# Tuning a nanobody against a prophage DNA-binding protein

The target was the DNA-binding protein of prophage LambdaBa04, possibly a single domain of it.

Target sequence: MNDRLNPRQASRFAFLLKQKRKERKLSQEKLAAKLGYSRYLIAQWEKEESVPNIYNVEDICTYFAFPADIILGSRA

Starting nanobody, numbered sequentially along the chain: EVQLVESGGGLVQPGGSLTLSCAASGFTISNRIMAWYRQAPGKKRELVAGISPLGAKRYMDSVKGRFTISRDNAKNSVYLQMNSLRAEDTAVYYCAALRPGGDPSGDDLAYWGQGTLVTVSS

In silico complex, binder last:
Amino acid sequence: MNDRLNPRQASRFAFLLKQKRKERKLSQEKLAAKLGYSRYLIAQWEKEESVPNIYNVEDICTYFAFPADIILGSRA
Amino acid sequence: EVQLVESGGGLVQPGGSLTLSCAASGFTISNRIMAWYRQAPGKKRELVAGISPLGAKRYMDSVKGRFTISRDNAKNSVYLQMNSLRAEDTAVYYCAALRPGGDPSGDDLAYWGQGTLVTVSS
């Protein structure tokens, strides 16, 4: 049940998180408040200093309305 | 004072249903992954289900399609709907809150309750 991202997935997550946050003109603090995560954790993910888990990815994908397979790699 | 209080356990026949509730006090669940664990006598504790702050859900394979975890942040509560119950679901069920950034599979628990007993028997 515990599925932390591998390095490639974590890098895609960090890139997309930052891109989507900036598209909506959200600070890390504002995004954290909307998601219910700490601002510190958002910052760590964007710097690739913390590895997100699948719960984190799904929450981000839900908030920004894009499919998780962009980050995880599609599995047909 | 921090508390998680489980309720809703009981005796039920195979194929029956129960809804477990978990009420939190002394902290807010809204920014935490919450989870249900269970432990049967003589067996290791196992992760049953987890739910993220925004509602991403994961289940152990044997309960997928039968159990549903949910949360109500306004009521500071988490629920486990258990349908199509089987004898092997008999256990004490525990609600737990994960540490920030924690992982349910890694036992990164901040708080946990005393448990509620579920018995599935003919």

All structures and changes in binding were predicted by computation, and none was measured in the lab.

## 1. D103E and S105D

The D103E/S105D variant was predicted to bind the target worse than the starting design, which remained the incumbent. The mutations lengthened one acidic side chain in the binder's CDR3 loop and added another. Neither design could be placed reliably on the target, so contacts offered no explanation.

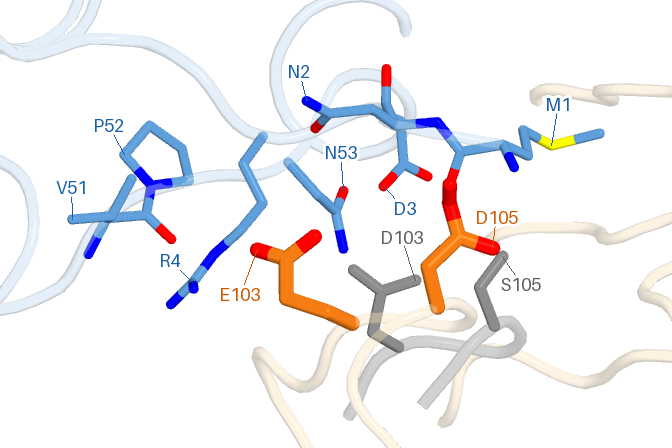
D103E and S105D near target M1 to R4 and V51 to N53, with old side chains in gray, new ones in orange and target residues in blue. These views use one predicted model apiece and draw its polar contacts as dashes; a bond that most other predictions lack is treated as absent in the text.

## 2. R58K

With R58K, binding was expected to be poorer. This CDR2 mutation kept the positive charge but exchanged a guanidinium group for an amine. Again neither design had a dependable pose, and the cause stayed unclear.

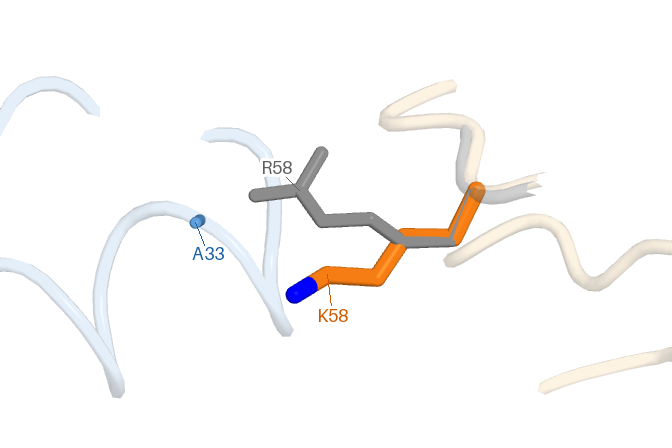
R58K near target A33, with the old binder laid onto the new pose.

## 3. A56N and D103S

For A56N with D103S, the verdict was a large predicted gain, and the variant became the incumbent. A well-defined complex now appeared. In CDR2, N56 packed against target E58 and hydrogen-bonded to its backbone, as well as to target D59 and T62. In CDR3, S103 only grazed target D3, R4 and N53.

An amide can both donate and accept hydrogen bonds, which plausibly suited this polar helix surface better than alanine's methyl group. Because the mutations came together, however, neither could be credited alone.

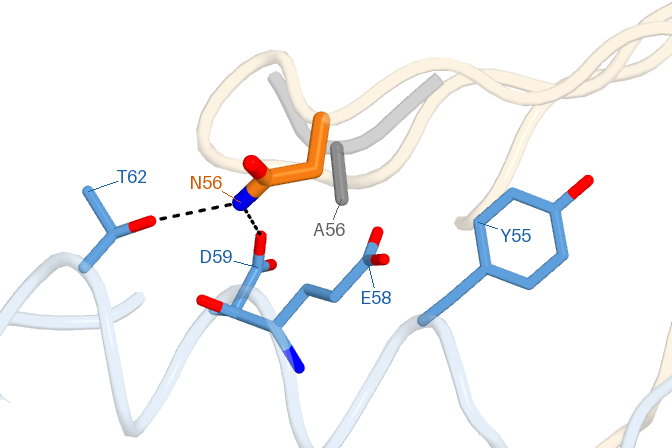
A56N with target Y55, E58, D59 and T62.

## 4. R58L

R58L seemed to diminish predicted affinity sharply. Binder R58 had rested against target I54 and Y55 while forming a salt bridge with target E58. With leucine, the complex was no longer well defined. Leucine offered hydrocarbon without arginine's reach or charge, suggesting that a nonpolar surface alone was not enough here.

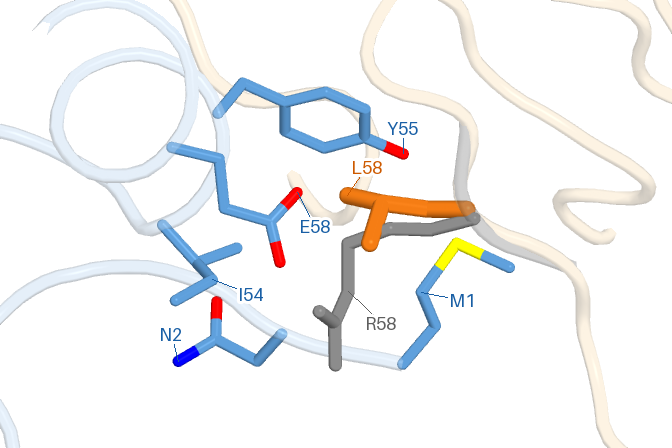
R58L laid onto the earlier design's pose, with target M1, N2, I54, Y55 and E58.

## 5. P53V and S103E

The P53V/S103E variant looked like neither a better nor a worse binder in the predictions, and the incumbent stayed. In CDR2, V53 kept proline's contact with target Y37 and added a backbone hydrogen bond to target D59. Binder E103 replaced serine's glancing contacts by packing against target R4, forming a salt bridge with it and hydrogen-bonding to its backbone. Meanwhile, binder S105 lost its hydrogen bond to target D3. Gains and losses may have cancelled.

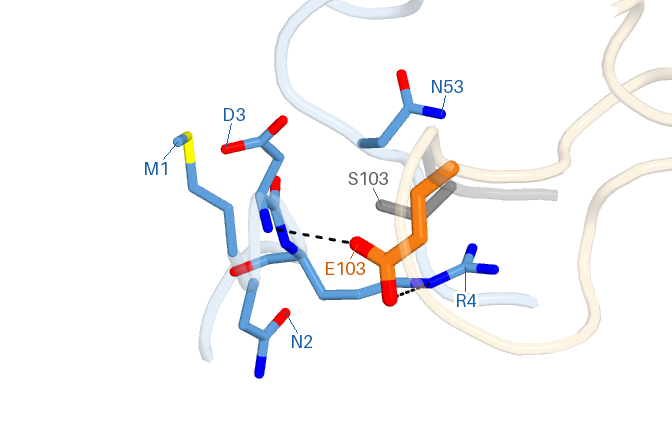
S103E with target M1 to R4 and N53.

## 6. S30N and D108W

The S30N/D108W variant was computed to bind worse. Position 30 in CDR1 only brushed target G36, before and after. In CDR3, D108 had formed a salt bridge with target R4, whereas W108 scarcely reached target D3 and N53.

The binder shifted, losing the backbone hydrogen bonds from its G101 and G102 to target R4 and N53, and the contact of its P104 with target Y55. Trading a charge for a bulky ring may have unsettled CDR3, although D108W was not tested alone.

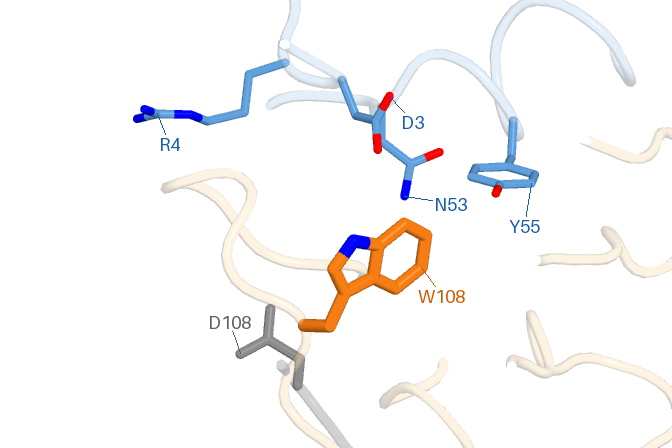
D108W with target D3, R4, N53 and Y55.

## 7. S52M

With S52M, predicted binding was far poorer. In CDR2, S52 had sat against target Y55 and hydrogen-bonded to target D59, but the methionine variant found no reliable placement. The longer side chain lacked the hydroxyl and probably did not fit so close to the helix.

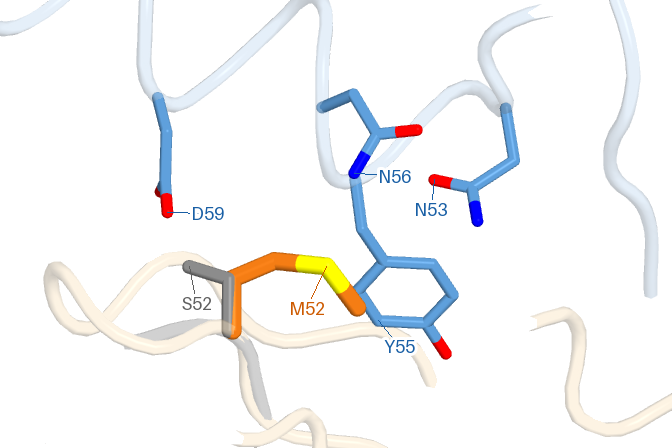
S52M laid onto the earlier design's pose, with target N53, Y55, N56 and D59.

## 8. R58Y

The verdict on R58Y was a large predicted loss. Arginine's packing against target I54 and Y55 and its salt bridge to target E58 gave way to an uncertain pose. Tyrosine, like leucine, was uncharged. Lysine had also fared worse, albeit in the starting design, so arginine's shape may have mattered along with its charge.

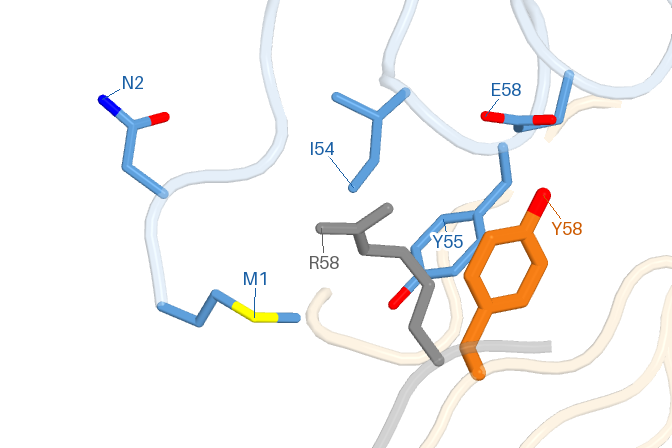
R58Y with target M1, N2, I54, Y55 and E58.

## 9. L54Y and G101W

L54Y with G101W appeared to reduce modelled affinity greatly. In CDR2, L54 had packed against target L35 and D59, with a backbone hydrogen bond to the latter. In CDR3, the backbone of G101 had bonded to target R4. The variant had no trustworthy pose. Either ring could have crowded a close backbone approach, but their effects could not be separated.

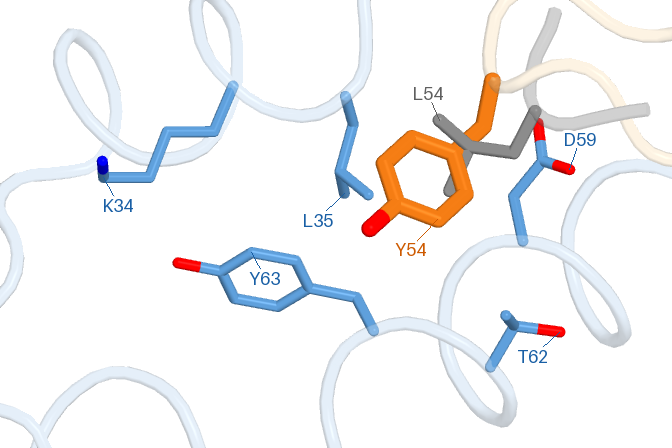
L54Y with target K34, L35, D59, T62 and Y63.

## 10. S103D and S105D

As modelled, the S103D/S105D variant looked like a worse binder than the incumbent. Binder position 103 remained at the fringe of the interface, while 105 traded a hydrogen bond to target D3 for packing against target N2. Target R4 lost both its hydrogen bond to binder G101 and its salt bridge to binder D108. Two new carboxylates near the acidic target D3 may have pushed the loop out of position.

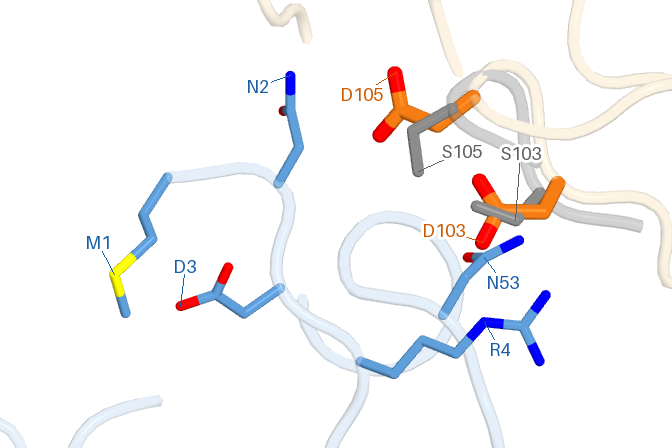
S105D and S103D with target M1 to R4 and N53.

## 11. L54H and S105I

The L54H/S105I variant was predicted to bind far worse. Its placement was too uncertain to assign contacts. Histidine put a polar ring where binder L54 had met target L35 and D59, and isoleucine removed the hydroxyl from binder S105, which had hydrogen-bonded to target D3. Either change could have been responsible.

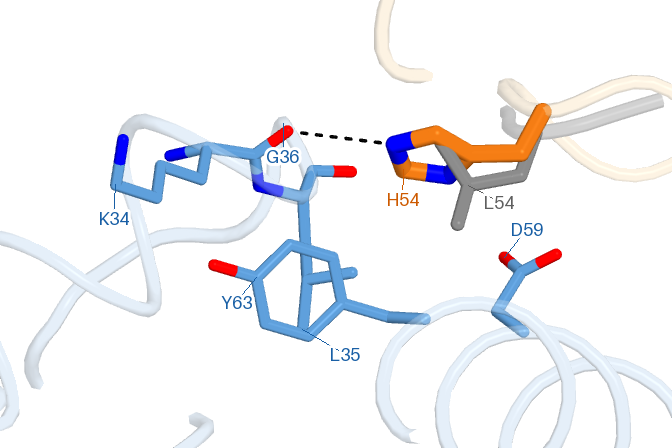
L54H with target K34, L35, G36, D59 and Y63.

## 12. I33L

With I33L, binding was expected to be weaker. Both isomers packed against target Y55 from CDR1, but binder L54 lost its backbone hydrogen bond to target D59. Moving a single methyl branch may have altered the fit enough to disturb neighbouring CDR2.

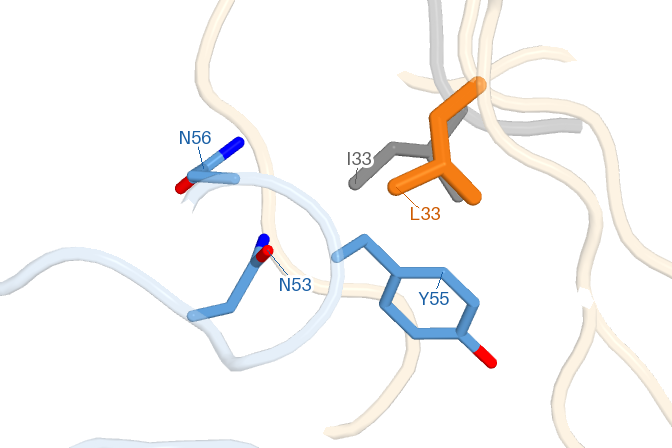
I33L with target N53, Y55 and N56.

## 13. G106E

For G106E, the verdict was a predicted gain, and the mutation joined the incumbent. In CDR3, G106 had made no consistent contact with the target. Glutamate packed against target R4 and formed a salt bridge with it. The improvement probably came from bringing a complementary charge within reach of that arginine from a previously unused position.

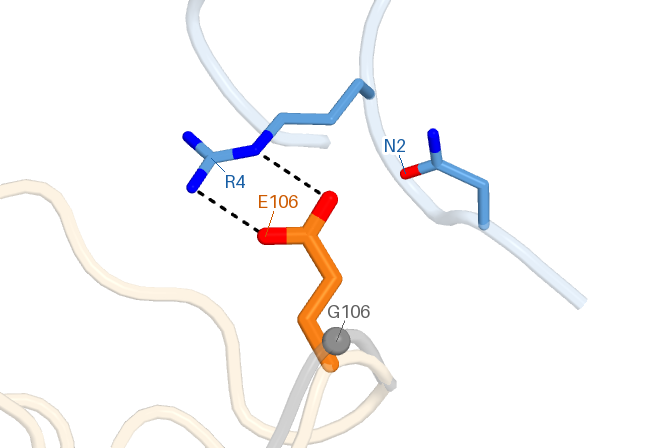
G106E with target N2 and R4.

## 14. S103K

S103K seemed to lower computed affinity steeply. In the new incumbent, binder S103 hydrogen-bonded to target D3 and lay against target N53. Lysine left the complex poorly defined. Length alone was an unlikely cause, since glutamate had been tolerated here alongside P53V. Repulsion from target R4 was more plausible.

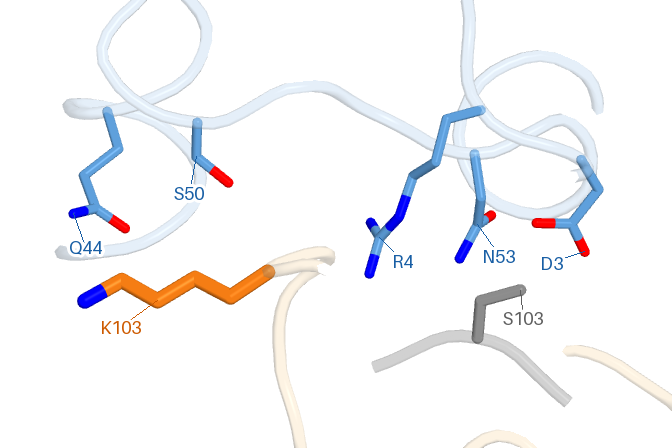
S103K laid onto the earlier design's pose, with target D3, R4, Q44, S50 and N53.

## 15. N31L

In the predictions, the N31L variant looked like a weaker binder than the incumbent. In CDR1, N31 had packed against target G36, and leucine reached both G36 and Y37 of the target. The contacts did not explain the loss: touching more of the target was no guarantee of improvement.

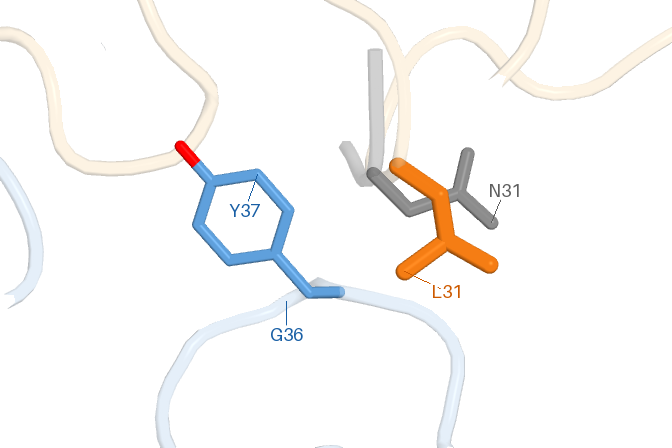
N31L with target G36 and Y37.

## 16. P104R

The P104R variant was modelled as binding much worse. In CDR3, P104 had rested on target Y55, whereas the arginine variant had no convincing pose. Proline stiffens a loop and packs well against aromatic rings. A flexible, charged replacement probably gave up both advantages.

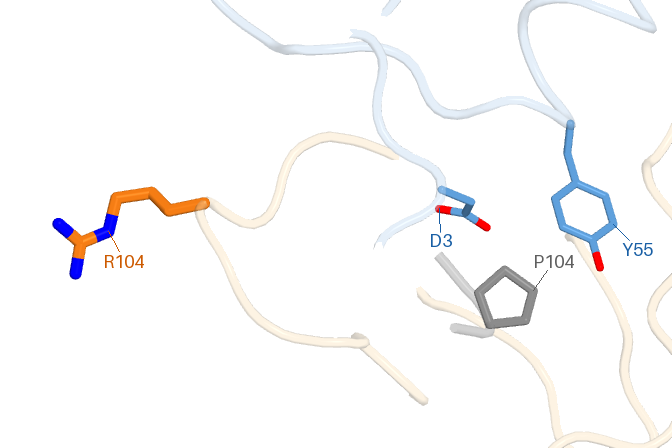
P104R laid onto the earlier design's pose, with target D3 and Y55.

## 17. P53I

With P53I, binding was expected to be better, and this variant became the incumbent. Binder I53 retained the contact with target Y37, added one with target G36, and made a backbone hydrogen bond to target D59.

Proline has no backbone NH to donate, which likely explained why both valine and isoleucine gained this bond. Isoleucine's extra carbon may have improved the packing further, though the comparison was imperfect because valine had come with S103E.

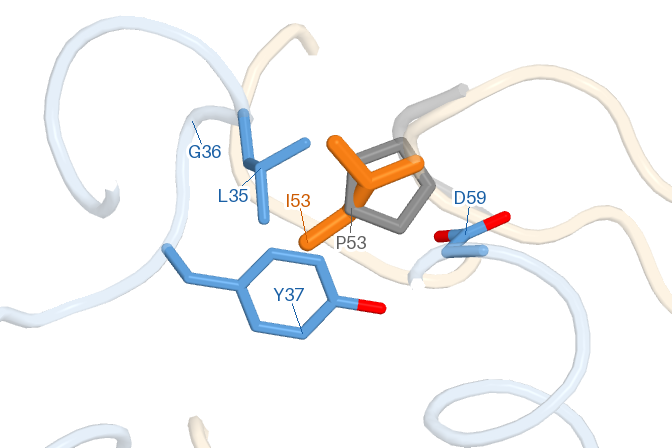
P53I with target L35, G36, Y37 and D59.

## 18. N56Y and G101A

The verdict on N56Y with G101A was a large computed loss. Binder Y56 packed against target E58 and T62 and kept a hydrogen bond to the threonine, but lost the one to target D59. Binder A101 lay against target P52 and N53 instead of bonding to target R4.

The pose shifted. Binder P100 gained contact with target Y37, but binder I53 left target G36, and binder G102 and S103 lost their hydrogen bonds to target N53 and D3. Added bulk at either mutated position may have displaced the loops.

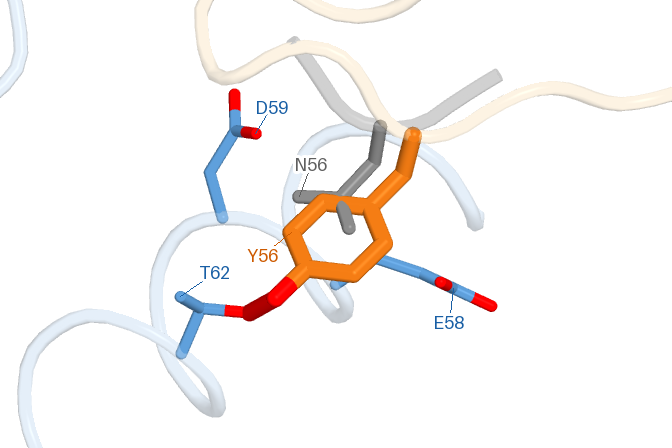
N56Y with target E58, D59 and T62.

## 19. E106F

E106F appeared to weaken predicted affinity severely. Phenylalanine gave up glutamate's packing and salt bridge with target R4 and found no lasting contact of its own. Binder G101 also lost its hydrogen bond to that arginine, and binder S105 its bond to the backbone of target M1. This suggested that glutamate had helped hold CDR3 against the target's N-terminal segment.

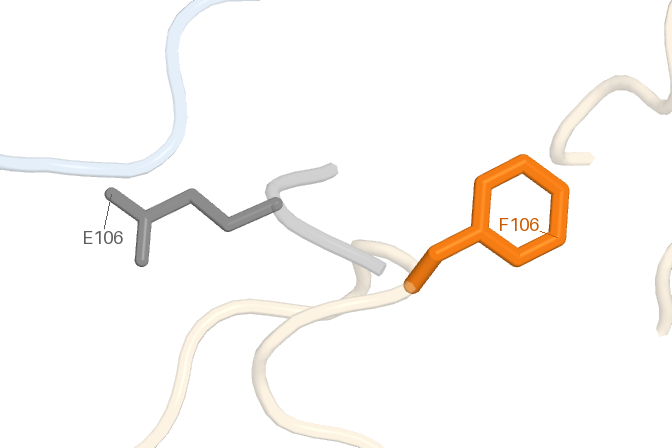
E106F with the old binder laid onto the new pose.

## The final design

The best design carried P53I, A56N, D103S and G106E. It was predicted to bind far better than the start, with a confidently modelled interface.

Final sequence: EVQLVESGGGLVQPGGSLTLSCAASGFTISNRIMAWYRQAPGKKRELVAGISILGNKRYMDSVKGRFTISRDNAKNSVYLQMNSLRAEDTAVYYCAALRPGGSPSEDDLAYWGQGTLVTVSS

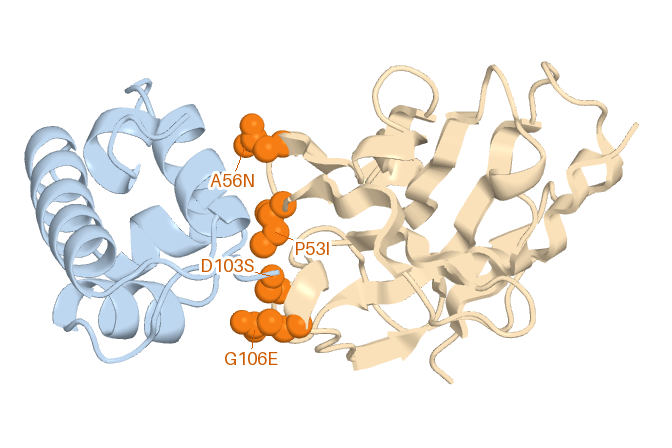
The whole final complex, with the target in pale blue, the binder in pale orange and side chains that differ from the start as orange spheres.

## What this target wants from a binder

The predictions favored a CDR2 fitted closely to the target helix bearing Y55, E58, D59 and T62. Target D59 was the hub, hydrogen-bonding to a small serine at binder position 52, an asparagine at 56, and the backbone at 53 and 54. Aliphatic side chains at binder 53 and 54 covered target L35 to Y37, and arginine at binder 58 paired with target E58. Binder I33, S52, R58 and P104 gathered around target Y55.

In CDR3, the predictions favored glycines at 101 and 102, whose backbones bonded to target R4 and N53, serines at 103 and 105 facing target D3, and glutamate at 106 paired with target R4.

They disfavored replacing binder R58, P104 or E106, enlarging binder S52, and placing lysine at binder 103 or leucine at 31 or 33. Rings at binder 54, 56 or 108, side chains at 101, and replacements for S105 also fared poorly, but these were seen only in paired mutations, so their individual costs remained uncertain.